# Mutations in a nanobody against an SprT-like family protein

Target, an SprT-like family protein: MNIPSAEYFEVFLDKIYHCKKPFEVKVRDRMPKTRMGSYSPSFYRINIYSKWIVACPLEEIAIHEYAHHIHWTEHEGHRRKGDDRMHGKNFWRIYSALMSNAIRLGLYNDNLIEDIVTK

Starting nanobody, numbered sequentially along its chain: QVQLVESGGGSVQAGGSLRLSCAASGTTDSIKSIGWFRQAPGKEREGVAALYIQTGRTYYADSVKGRFTVSLDNAKNTVYLQMNSLKPEDTALYYCAAFIPRYSDSDSLGPKKYWGQGTQVTVSA

The two are predicted to dock like this:
């Protein structure tokens, strides 16, 4: 099976960066029209909509939502304005830092195409 | 705006092979992935394979892994699905879809989706 468990993502994200506030991951076997993932600040919950794997690697979705958790809990994301709006400058700084760290630590790699068949 | 045209469907006996094509045209520079889906009568549409354009990574559903291969011809803006060792349970209407990331400052949005018309694959026992 190609869909990792919620525990896989919780460990994966914690290895990238240990946030002082706890979080949980839910892996939902769904493909909502408007979201590949979501973050629920009230529950510190990251949702990964796993059928979206056809559009985006699930680890990337997980890192995106983790950036919301860190922005909300360790920065000024709860203010939701200016550089701290949902996808504002500070969110993207956090996301970029997480992505960089994941790559540096060898936790997230792009796979090379091993079996590309050309005509 | 993106247009997708599938071709290459048909009938084949079990154990046979087919290659589906998905030709993309329009504003294709923003496409993050091209995915292949299938829908059999009475079943929900399922994703079977995807190619992430920027990185070249691929995804395969467990039911087709090792038998199906997705590839890209950049010169023709065409994604192929090579289907080998076909089984009767592979019988379905096959669609390609293109996905473009979208985000807004007020919330997260899913990717913009463009669908082809579908091409029928029928595998006889």
């Amino acid at each position: 099976m190609n869909i990792p468990s919620a525990e896989y993502f919780e460990v994966f994200l914690d290895k990238i960066y240990h946030c002082k506030k706890p979080f949980e991951v839910k892996v939902r076997d769904r493909m909502p029209k408007t979201r590949m993932g979501s973050y629920s600040p009230s529950f510190y919950r990251i949702n990964i909509y796993s059928k979206w794997i056809v559009a985006c690697p699930l680890e990337e979705i997980a890192i995106h939502e983790y950036a919301h958790h860190i922005h909300w809990t360790e920065h000024e994301g709860h203010r939701r304005k200016g550089d701290d709006r949902m996808h504002g400058k500070n969110f993207w700084r956090i996301y970029s830092a997480l992505m960089s760290n994941a790559i540096r630590l060898g936790l997230y790699n792009d796979n090379l195409i091993e079996d590309i068949v050309t005509k | 705006q993106v247009q997708l045209v599938e071709s290459g469907g048909g009938s084949v006996q079990a154990g046979g092979s087919l290659r589906l094509s998905c030709a993309a045209s329009g504003t294709t520079d923003s496409i993050k992935s091209i995915g292949w889906f299938r829908q059999a009568p009475g079943k929900e549409r399922e994703g079977v394979a995807a190619l992430y354009i920027q990185t070249g990574r691929t995804y395969y559903a467990d039911s087709v892994k090792g038998r199906f291969t997705v590839s890209l011809d950049n010169a023709k803006n065409t994604v192929y699905l090579q289907m080998n060792s076909l089984k009767p349970e592979d019988t379905a209407l096959y669609y390609c879809a293109a996905f473009i990331p979208r985000y807004s400052d007020s919330d997260s949005l899913g990717p913009k989706k463009y669908w082809g018309q579908g091409t029928q694959v029928t595998v006889s026992a």

All structures and binding effects described here were predicted by a model, and experiments might show something different.

## CDR2 and CDR1 beside target residues 53–60

The first step was Y52D in CDR2, where the tyrosine lay against target C56 and P57 and hydrogen-bonded to the I53 backbone. Our model estimated that Y52D greatly diminished binding, so the starting design remained the parent. The variant could not be placed reliably on the target. A short, charged aspartate probably could not replace the ring's reach and nonpolar surface.

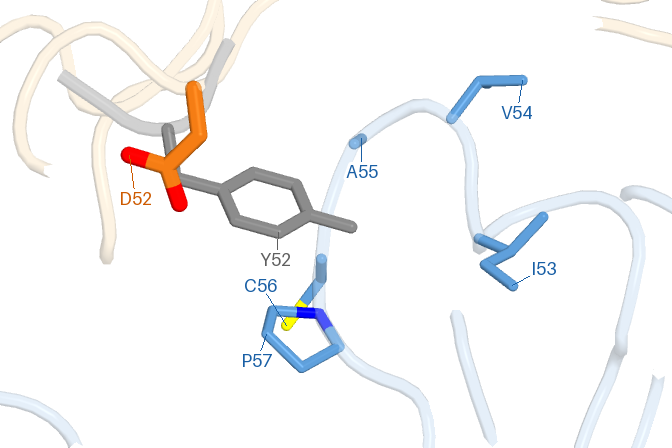
Y52D near target I53, C56 and P57, with the old side chain gray, the new one orange and target residues blue. The close-ups each come from a single predicted structure, whose polar contacts are dashed; some don't hold up in repeat predictions, and the text doesn't count them.

K32Y replaced a CDR1 lysine that touched target C56 and formed a salt bridge with E60. The predicted grip on the target tightened, and this variant became the parent. The tyrosine rested against target C56 and P57 and hydrogen-bonded to E60. This partly nonpolar site may have suited a neutral residue better than a flexible, charged one.

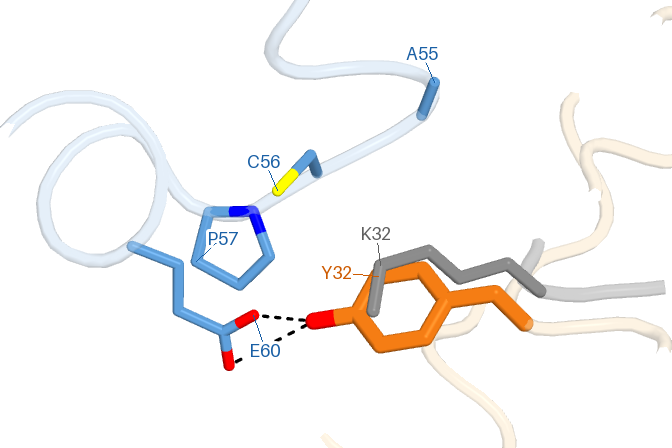
K32Y beside target C56, P57 and E60.

## CDR3 against the target's tryptophans

P111K changed a CDR3 proline that contacted target M36 and W52. The mutation was predicted to hinder binding severely and was discarded. No dependable binding mode emerged, plausibly because a charge is costly to bury against methionine and tryptophan.

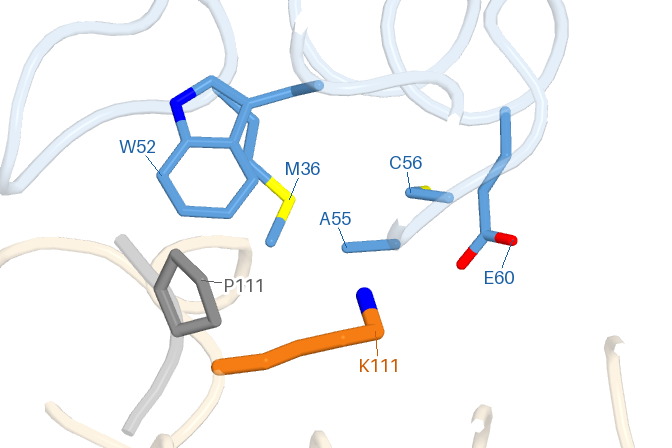
P111K near target M36 and W52.

P111F exchanged the same proline for an aromatic residue. Our model estimated that it boosted binding greatly, and it was carried forward with K32Y. The phenylalanine kept the contacts with target M36 and W52 and also reached T34, R35 and A55, suggesting that it filled nonpolar space the proline had left open.

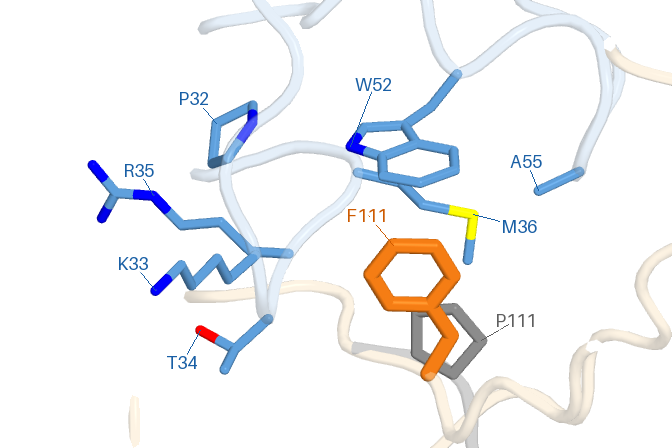
P111F among target T34, R35, M36, W52 and A55.

Y103F removed the hydroxyl from a CDR3 tyrosine lying against target H64, H87 and W92. The modelled grip neither tightened nor loosened appreciably, and the parent was kept. Phenylalanine touched the same residues, so the hydroxyl appeared dispensable.

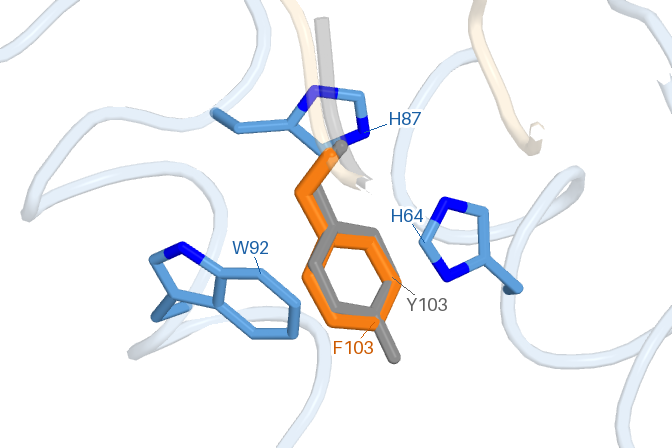
Y103F with target H64, H87 and W92.

## CDR1 facing target V54

G35T added a side chain to a CDR1 glycine that only grazed target V54. In the model, this strongly hindered binding, and glycine was retained. The threonine contacted V54 and hydrogen-bonded to its backbone, while binder K113 lost its bond to the target K33 backbone. The added bulk may have nudged the nanobody out of a close fit.

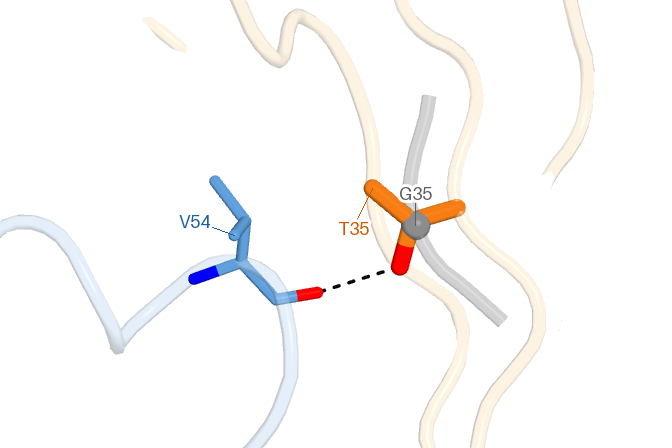
G35T opposite target V54.

## CDR3 between the target's strand and helix

L109S shortened a CDR3 leucine that nestled against target M36 in a strand and I61 and H64 in a helix, with its backbone hydrogen-bonded to that of M36. Our model estimated that binding diminished sharply, and the mutation was dropped. The serine merely brushed target T34, H64 and H87, and binder F111 lost contact with target T34, R35 and A55. Removing this nonpolar anchor apparently unsettled the neighboring loop residues too.

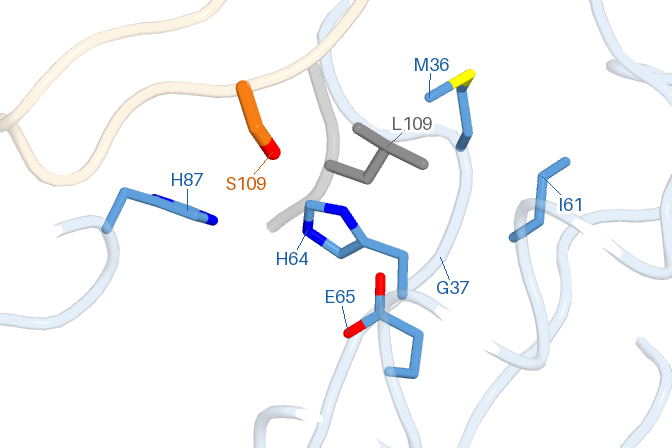
L109S near target M36, I61 and H64.

L109V put a smaller, branched hydrophobic residue in place of that leucine. The computed grip loosened greatly, leaving the parent unchanged. Valine still touched target M36 and H64 and added backbone hydrogen bonds to G37 and E65, but it missed I61, and binder F111 parted from target T34 and R35. The extra bonds seemingly could not make up for the shorter reach.

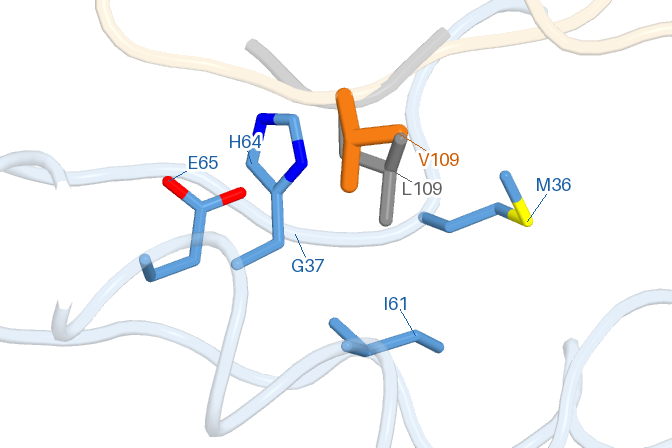
L109V with target M36, G37, I61, H64 and E65.

L109E introduced a negative charge at the same site. It was predicted to hinder binding heavily and was not adopted. The glutamate hydrogen-bonded to target H64 and H68 but gave up M36 and I61 and sat close to E65. Lost nonpolar contact and charge repulsion probably both contributed.

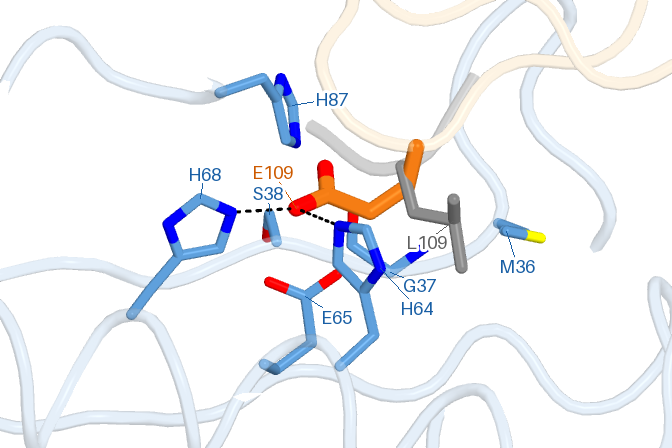
L109E beside target H64, E65 and H68.

## CDR1 at target A55

S33W enlarged a CDR1 serine that touched target A55 and hydrogen-bonded to its backbone. Our model estimated that binding was greatly diminished, so serine stayed. The model found no convincing arrangement of the complex, perhaps because tryptophan had no room so close to the target backbone.

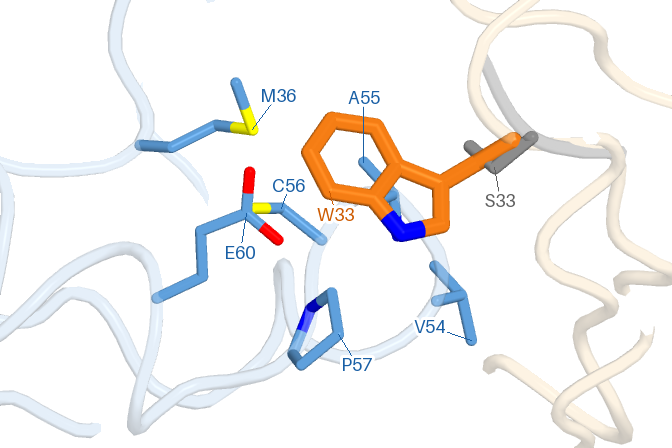
S33W, overlaid on the parent's pose, near target V54, A55 and C56.

## CDR3 near target M86

D107S replaced a CDR3 aspartate that made only glancing contact with target M86. The predicted grip tightened, and the variant became the new parent. Serine lay against target Y39 and H68 and bonded to the Y39 backbone through both its own backbone and its hydroxyl. The backbones of binder D105 and L109 gained bonds to target R80 and E65, respectively, although binder Y32 lost touch with target P57. A small, neutral residue probably let CDR3 settle closer to the target's strand.

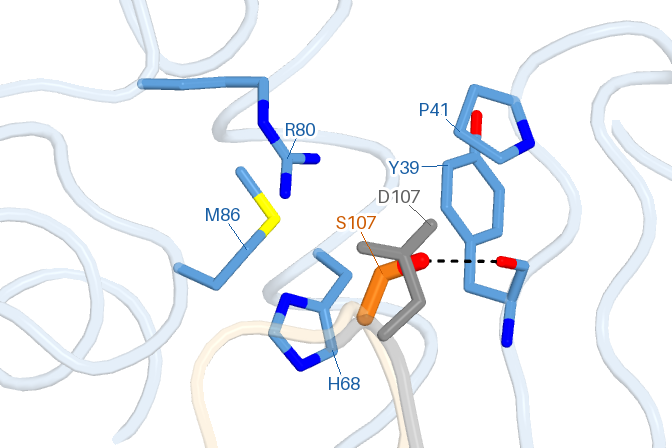
D107S with target Y39, H68, R80 and M86.

## Side chains around target residues 52–64

Y32T changed the CDR1 tyrosine, which in this parent touched target C56 and hydrogen-bonded to E60. The mutation was roughly binding-neutral in the model, and tyrosine was kept. Threonine made no persistent contact with the target. The earlier gain from K32Y may therefore have owed more to removing lysine than to adding a ring, although the two steps had different parents.

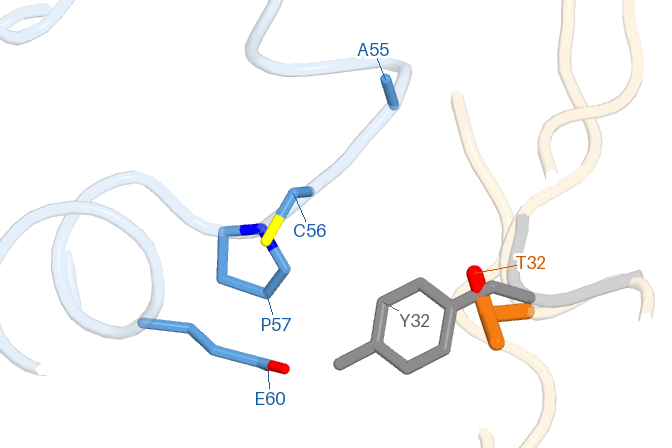
Y32T near target C56, P57 and E60.

F99T removed a CDR3 ring that rested on target W52, V54 and A55. Our model estimated that this diminished binding, and the parent stood. Threonine touched target M36 and A55 but not W52 or V54, and binder K113 lost its bond to target K33. The smaller side chain likely covered this hydrophobic patch less well.

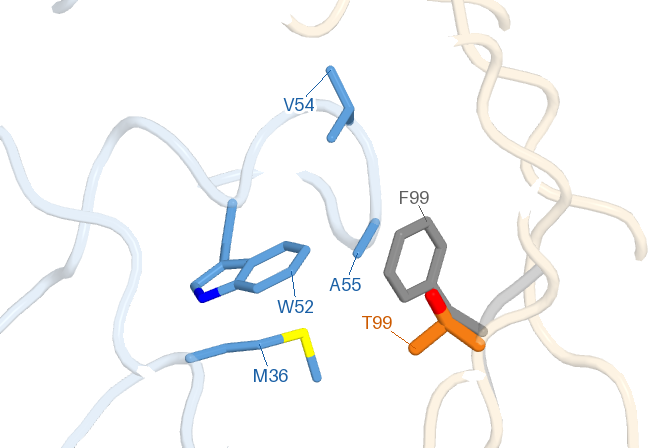
F99T among target M36, W52, V54 and A55.

L109Q substituted a neutral, polar residue for the CDR3 leucine, which still contacted target M36, I61 and H64. The modelled grip loosened greatly, and leucine was retained. Glutamine kept M36 and H64 but lost I61 and the backbone bonds to target G37 and E65. Every replacement tried here missed I61, suggesting that leucine's shape and hydrophobicity both mattered.

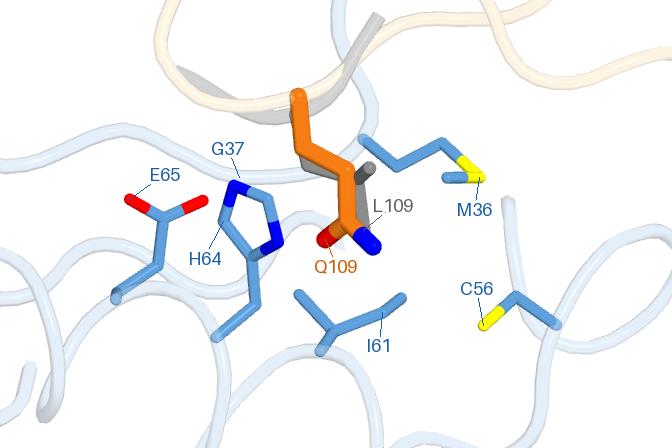
L109Q with target M36, I61, H64 and E65.

Y59Q replaced a CDR2 tyrosine lying against target M1, I53 and V54. It was predicted to be about binding-neutral and was not carried forward. Glutamine only skimmed target M1, N2 and I53, which implied that the ring's contacts had contributed little on balance.

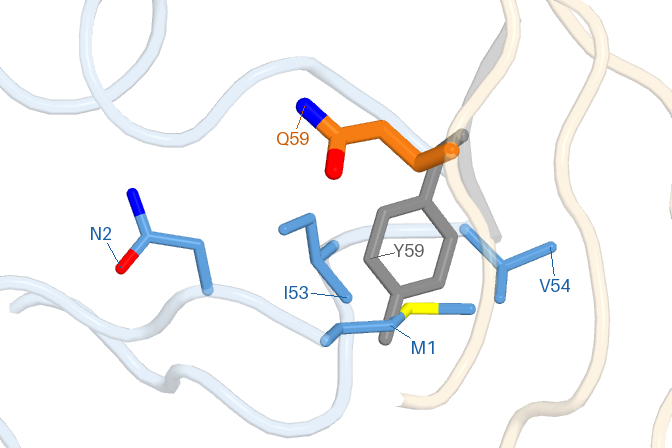
Y59Q near target M1, N2, I53 and V54.

## The whole interface

The best design combined K32Y, D107S and P111F. It was predicted to bind far better than the starting nanobody, and its interface was modelled with confidence.

Final sequence: QVQLVESGGGSVQAGGSLRLSCAASGTTDSIYSIGWFRQAPGKEREGVAALYIQTGRTYYADSVKGRFTVSLDNAKNTVYLQMNSLKPEDTALYYCAAFIPRYSDSSSLGFKKYWGQGTQVTVSA

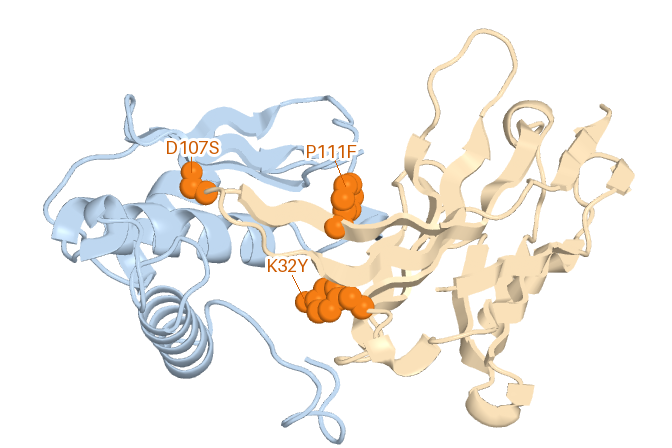
The final complex, with the target pale blue, the binder pale orange and the side chains from K32Y, D107S and P111F as orange spheres.

The predictions favored well-fitted hydrophobic side chains in CDR3: phenylalanine at 111 against target M36 and W52, leucine at 109 reaching target I61, and phenylalanine at 99 over target W52 and V54. They also favored keeping the CDR2 tyrosine at 52 beside target C56 and P57. Where the binder approached the target backbone, small residues were preferred, namely serine at 33 and 107 and glycine at 35.

Other binder positions were more tolerant. Tyrosine outperformed lysine at 32, but threonine served about as well as tyrosine, as did phenylalanine at 103 and glutamine at 59. The predictions argued against aspartate at 52, lysine at 111, added bulk at 33 or 35, and smaller or polar residues at 99 or 109, even when the change brought new hydrogen bonds.